Researcher: The target is a homing endonuclease with this sequence: MMMHYGYVIAYKDKPGFVLPYEYGGCCKVFSDEAKAKNEYEALKAYLEHKFVTRVKSVERRVVPRKWWFPKVLIVTTRYSDDELKSLRQIINTLHVKKVRLA

The starting binder is a nanobody of 125 residues: QVQLVESGGGVVQTGDSLMLSCTVSGHISDNYVTGWFRQTPRKQREFVAAIFSIGDSAIYGNSVKGRFTVSRDNAKNMVYLRMNSLKPEDTAVYFCAVTPAEDFPGILLNGKGYWGQGTQVTVSS

This is the structural model for those sequences.
């Protein structure tokens, strides 16, 4: 039986366990190391951006008003200090890891 | 429907500057990212630069940092890539693409999201 392998983007949590980085609760497995490294570079740059801006998420809300036109708000959620520490840990330990698929 | 159209590609010499434009039409979300990517026939698609809709913040790939600048003009619904100090290795088809920010970068590097048709940039030695 031929051994199959793939690549994931991973990080170390605070206790030191290597965990896959997840997009919306799923991790992505790459068949090509170069593709994984290319995405790793983009992801690391994006996470650095989130760290510097401290912006966790942004959403638009339409707020009805009783006697005025509806108000459109841009709602920004920011990282707490503890969350920034966790984000820094992810950034510092982010890497491409080869994994056995079967 | 979201449509993207790149323009501004061409043939230039080493050391030249070039500015690419991407016209973005349609609605994506209130928090989205517009990215520039490039591809040569022998390599996978490479992340070049991206700009976020909130704050006009920009990020860059390591190979272009310090040489390329991405910017946006919201009044014109355009995103620009200014490329300075061009090298032969910058020769590629350049694509603009857009996705909700929470899906970046994975969705775009999988070829999903909304993409333009590409514009060729050729840098002669």

Numbering is sequential along each chain, without an antibody scheme. Where does the nanobody sit?

Modeller: Mostly along a helical face. Its framework meets target A34, K35, N38 and A42, CDR2 covers target A45, Y46 and H49, and CDR3 reaches target K28, E39, A42, L43 and Y46. CDR1 lies against target strand residues V58 and R60. All structures and outcomes here are computed predictions, with no experimental check.

Researcher: What happens with S57→R in the binder's CDR2?

Modeller: Predicted affinity falls sharply. Serine only grazes target H49 and T53, and with arginine the complex has no reliable predicted arrangement. The long, charged side chain may be hard to accommodate in this loop. The starting design remains the incumbent, our best so far.

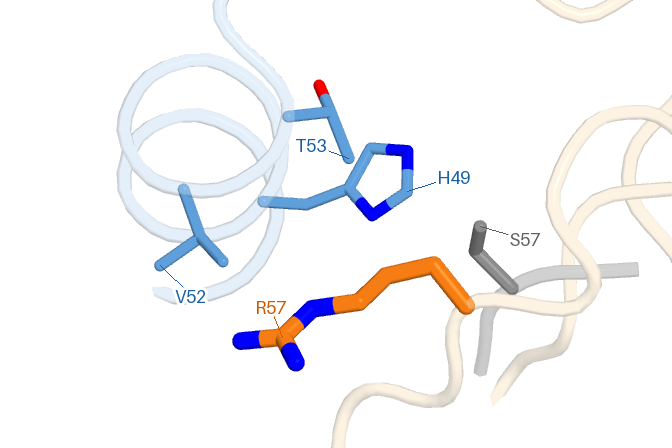
Binder S57→R near target H49, V52 and T53, with the old side chain gray, the new one orange and target residues blue. The close-ups each come from a single predicted structure, whose polar contacts are dashed; the text counts only contacts that most of the models share.

Researcher: And I59→H/F104→K, in CDR2 and CDR3?

Modeller: That pair is predicted to be very harmful. Binder I59 rests against target A45, Y46 and H49, and binder F104 also meets Y46. The candidate cannot be placed with confidence. Losing hydrophobic cover over the helix is a plausible cause, though neither replacement can be blamed alone.

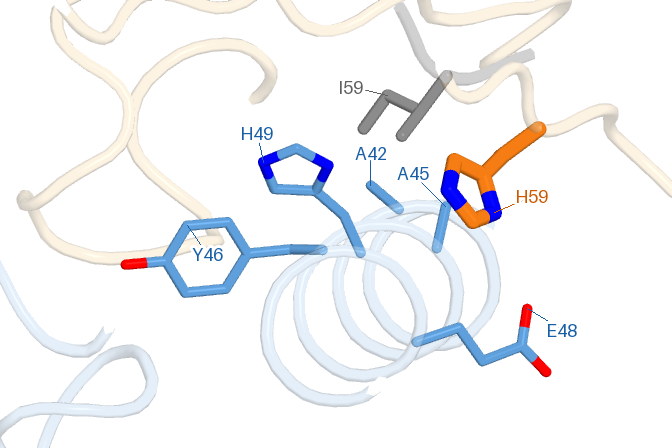
Binder I59→H beside target A42, A45, Y46, E48 and H49.

Researcher: What about S53→G/G106→S, in the same two loops?

Modeller: Predicted affinity falls. Binder position 53 has no stable contact either way. G106 brushes target Y23, K28 and E39, whereas serine settles against Y23. Nearby binder contacts shift too: P105 trades target A42 for Y46, and I59 loses Y46. Exchanging glycines may alter the shape of either loop, so the cause is unresolved.

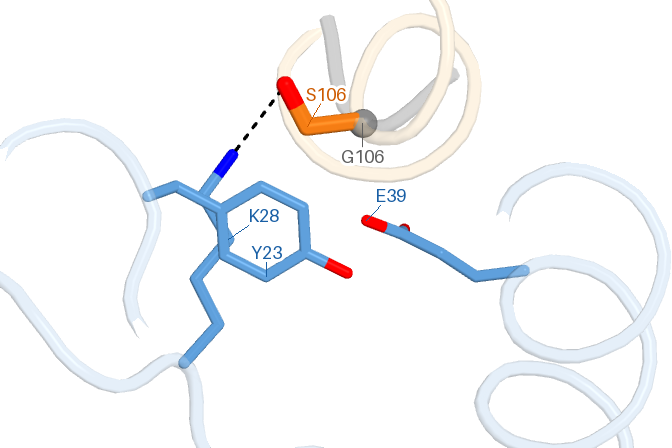
Binder G106→S with target Y23, K28 and E39.

Researcher: How does L109→A/K112→R, both in CDR3, fare?

Modeller: Predicted affinity rises, and this candidate becomes the incumbent. Leucine lies against target E39, while alanine contacts target K28 and F30 and makes a backbone hydrogen bond to E39. Binder G106 gains a backbone hydrogen bond to E39 too, and P105 moves from target A42 to Y23 and Y46. A smaller side chain may let the loop sit closer. Position 112 makes no lasting contact, but its share cannot be separated out.

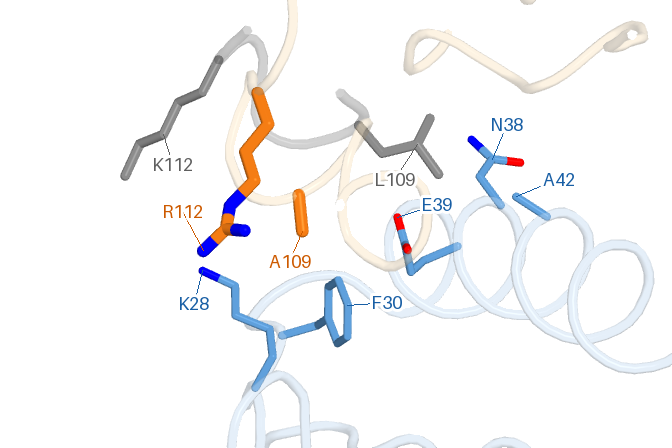
Binder L109→A/K112→R with target K28, F30, N38, E39 and A42.

Researcher: What does S57→R do on this incumbent?

Modeller: It is predicted to be strongly harmful. Serine here donates or accepts a hydrogen bond with target H49, and the arginine candidate has no trustworthy placement to compare. The altered CDR3 apparently does not help CDR2 accept arginine.

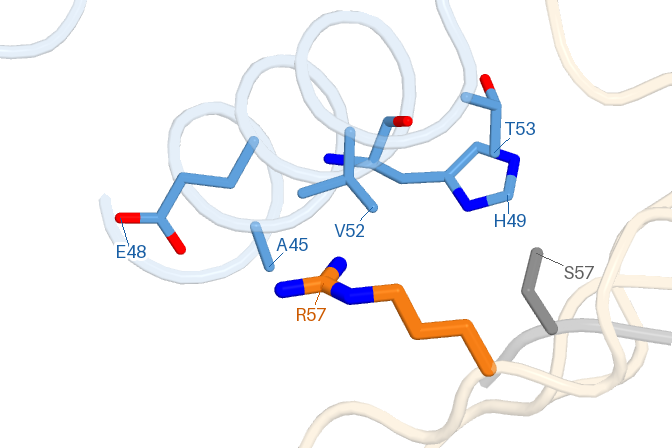
Binder S57→R amid target A45, E48, H49, V52 and T53.

Researcher: And G55→P, also in CDR2?

Modeller: This replacement is predicted to be helpful and is carried forward. Glycine has no consistent contact, whereas the proline ring nestles against target H49, T53 and V55, where the helix gives way to a loop. Added nonpolar surface and a stiffer backbone may both contribute, seemingly outweighing the loss of binder A101's backbone hydrogen bond to target Y46.

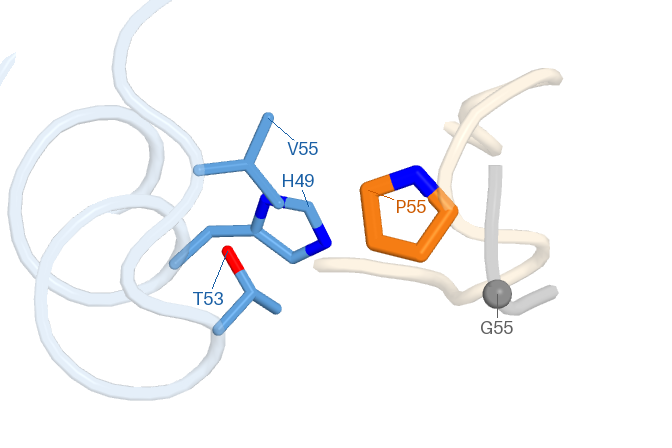
Binder G55→P with target H49, T53 and V55.

Researcher: In CDR1, what comes of N31→Q?

Modeller: Predicted affinity is about unchanged, so the incumbent stays. Both amide side chains lean on target V58. Binder A101 regains its hydrogen bond to target Y46, while binder D30 loses a salt bridge with target R60 and contact with I74. Those changes may offset each other.

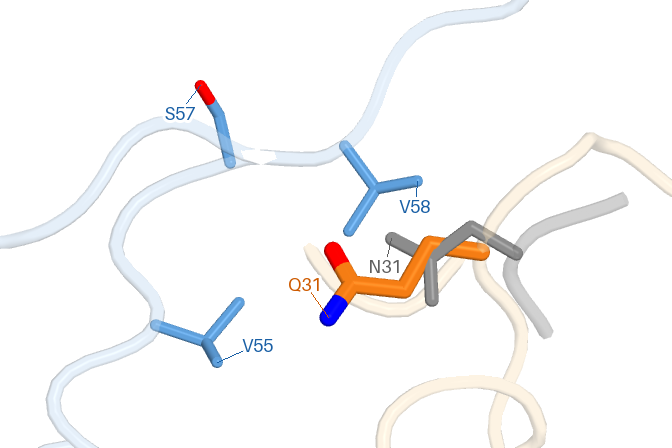
Binder N31→Q near the target's V55, S57 and V58.

Researcher: How about F52→L in CDR2?

Modeller: It is predicted to be harmful. Leucine touches target Y46 and H49 just as phenylalanine does, and binder I59 and A101 even gain contacts with Y46, so the contacts do not explain the drop. A flat ring may fit these two aromatic neighbours better than a branched chain.

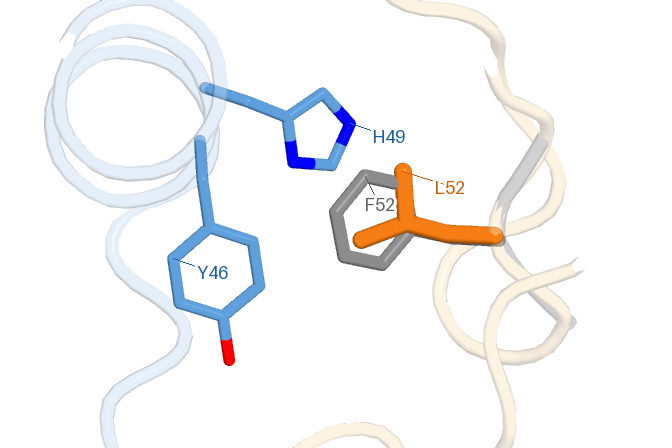
Binder F52→L beside target Y46 and H49.

Researcher: What is the outcome of S57→R on the present incumbent?

Modeller: Predicted affinity rises, making this the new incumbent. Arginine keeps serine's hydrogen bond to target H49 and adds packing against H49 and V52. Binder P55 is the only difference from the previous arginine candidate, so proline may shape the loop to present the long side chain productively. A replacement's effect can reverse when a neighbour changes.

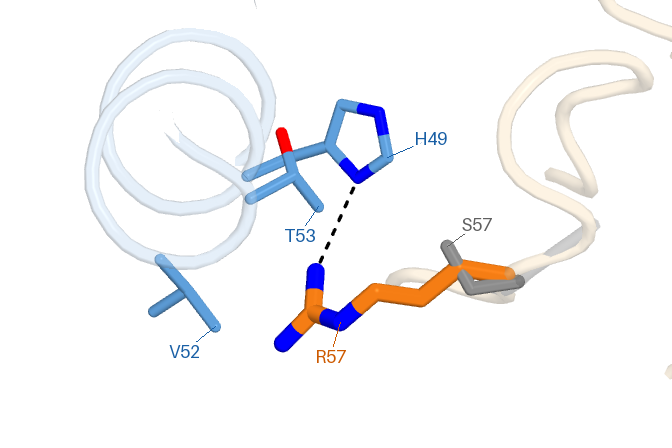
Binder S57→R with target H49, V52 and T53.

Researcher: And T99→A in CDR3?

Modeller: It is predicted to be harmless, but brings no gain and is not kept. Neither residue engages the target steadily, which suggests that threonine's hydroxyl and branching matter little here.

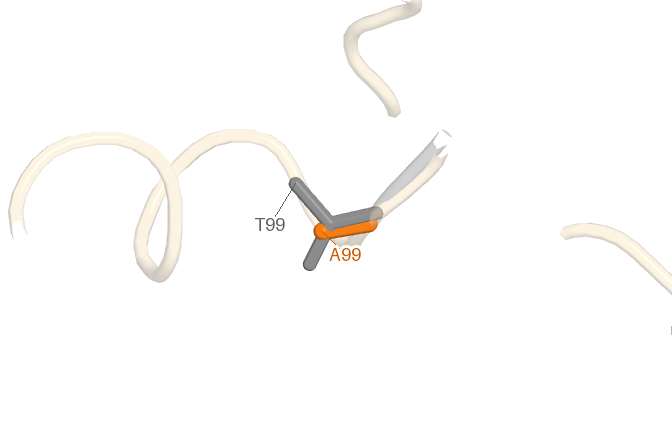
Binder T99→A, with no target residue close enough to draw.

Researcher: How does F52→L fare with R57 in place?

Modeller: Predicted affinity falls steeply. Leucine still meets target Y46 and H49, but binder R57 loses its hydrogen bond to H49, and binder Q44 and A109 lose packing against target A34 and E39, respectively. New contacts elsewhere with Y46 and E39 evidently do not compensate. The phenylalanine ring may help hold H49 where arginine can reach it.

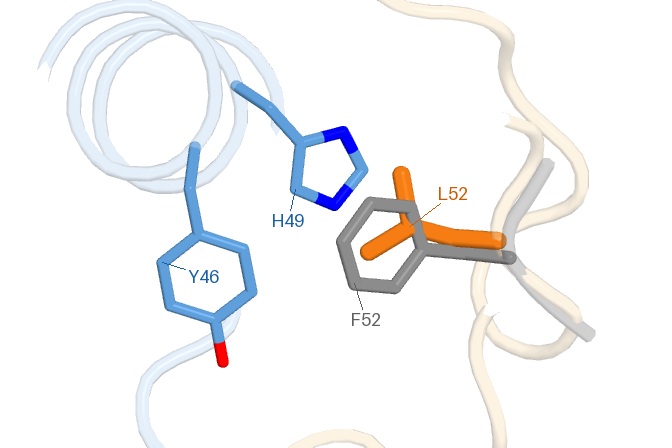
Binder F52→L with target Y46 and H49.

Researcher: What about P105→A in CDR3?

Modeller: Predicted affinity holds roughly level, and the incumbent keeps proline. Alanine preserves the contacts with target Y23 and Y46, while binder L108 gains a backbone hydrogen bond to target E39. A small nonpolar residue seems sufficient here.

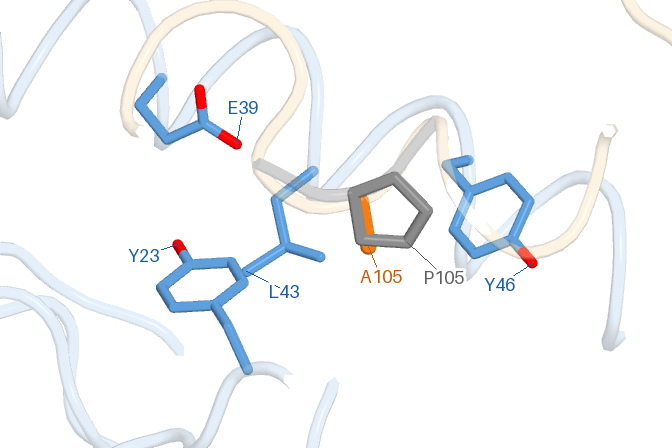
Binder P105→A among target Y23, E39, L43 and Y46.

Researcher: And the combination F52→W/P105→A?

Modeller: Together they are predicted to be very harmful. In the incumbent both positions touch target Y46, with F52 also on target H49 and P105 on target Y23. This candidate yields no dependable binding geometry. Since P105→A alone is tolerated, tryptophan is the likely cause, perhaps because its double ring is too bulky.

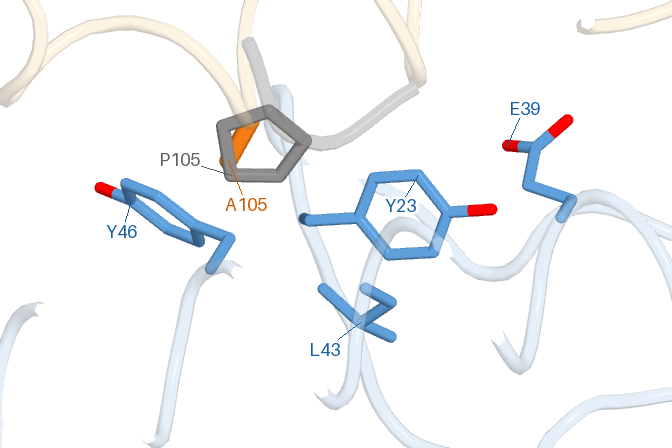
Binder P105→A, one replacement of the pair, with target Y23, E39, L43 and Y46.

Researcher: What does F52→Y do by itself?

Modeller: It brings a large fall in predicted affinity. Tyrosine retains the contacts with target Y46 and H49, so they offer no explanation. Its hydroxyl might crowd the site or be buried without a partner.

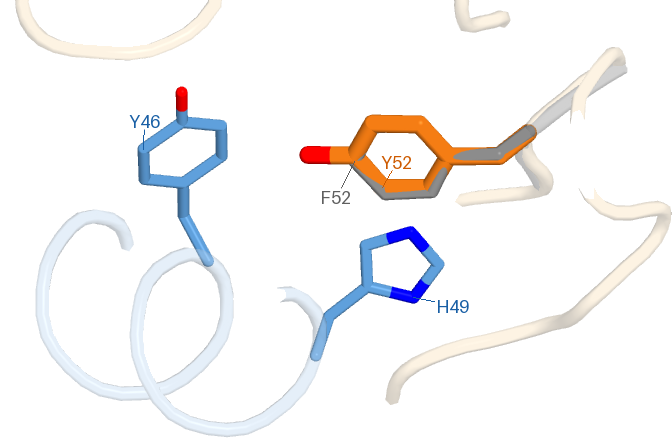
Binder F52→Y beside target Y46 and H49.

Researcher: How about I54→Q/I107→Y, in CDR2 and CDR3?

Modeller: The pair is predicted to be harmful. Glutamine stays against target V58, though a polar amide may suit valine less well than isoleucine does. Binder I107 skims target E39, while tyrosine finds no stable partner. Binder Q44 and A109 also lose packing against target A34 and E39, respectively. Either replacement could be responsible.

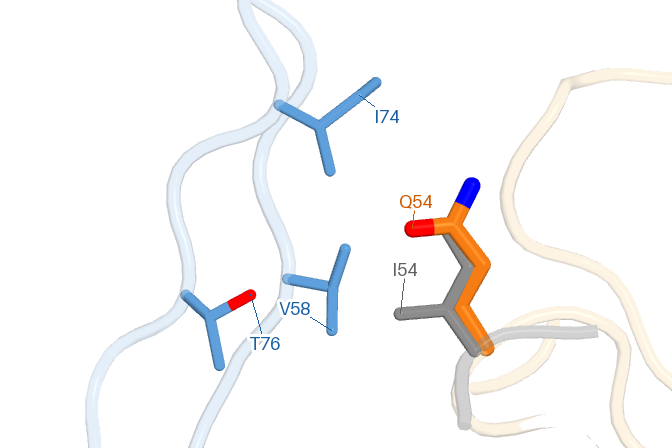
Binder I54→Q near target V58, I74 and T76.

Researcher: And G106→V in CDR3?

Modeller: Predicted affinity falls, leaving the incumbent in place. Glycine's backbone hydrogen bond to target E39 gives way to valine contact with target Y23. A branched residue may disfavor the backbone shape that this bond needs.

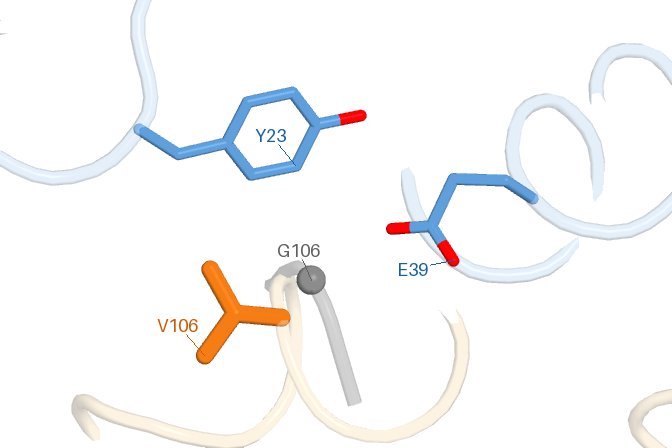
Binder G106→V with target Y23 and E39.

Researcher: Which design comes out best overall?

Modeller: The one carrying G55→P/S57→R/L109→A/K112→R. Its predicted affinity is far above that of the start, and its interface is modelled with confidence. Its sequence is: QVQLVESGGGVVQTGDSLMLSCTVSGHISDNYVTGWFRQTPRKQREFVAAIFSIPDRAIYGNSVKGRFTVSRDNAKNMVYLRMNSLKPEDTAVYFCAVTPAEDFPGILANGRGYWGQGTQVTVSS

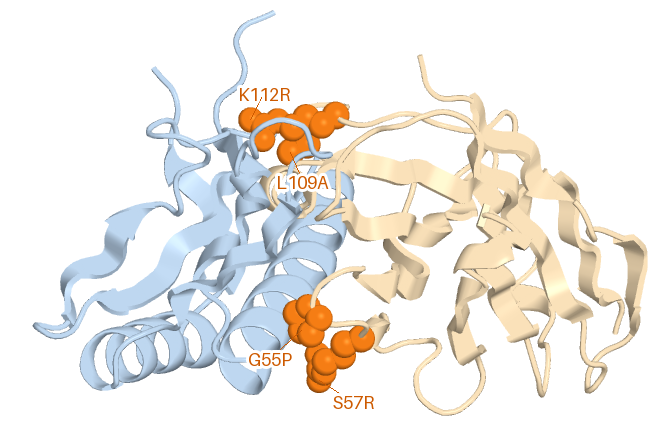
The whole final complex, with the target pale blue, the binder pale orange and side chains that differ from the start as orange spheres.

Researcher: What does this target want from a binder?

Modeller: The predictions favor close, largely nonpolar packing around target Y46 and H49. Binder position 52 prefers phenylalanine, with I59 and F104 supplying hydrophobic cover nearby, although those two are only probed together. Proline at 55 adds contact at the end of the helix, and arginine at 57 is favored only with that proline present.

In CDR3, they favor small residues facing target Y23, K28, F30 and E39: proline or alanine at 105, glycine at 106, and alanine at 109, which arrives together with R112. At the edges, binder D30 forms a salt bridge with target R60, binder N31 and I54 meet target V58, and framework residues 44 to 47 lie along the helix, though these framework contacts and D30 are not tested directly.

The predictions argue against leucine, tyrosine and probably tryptophan at 52, valine at 106, and making 59 and 104 polar together. They also favor judging each replacement alongside its neighbours, since keeping the same contacts does not guarantee keeping the predicted affinity.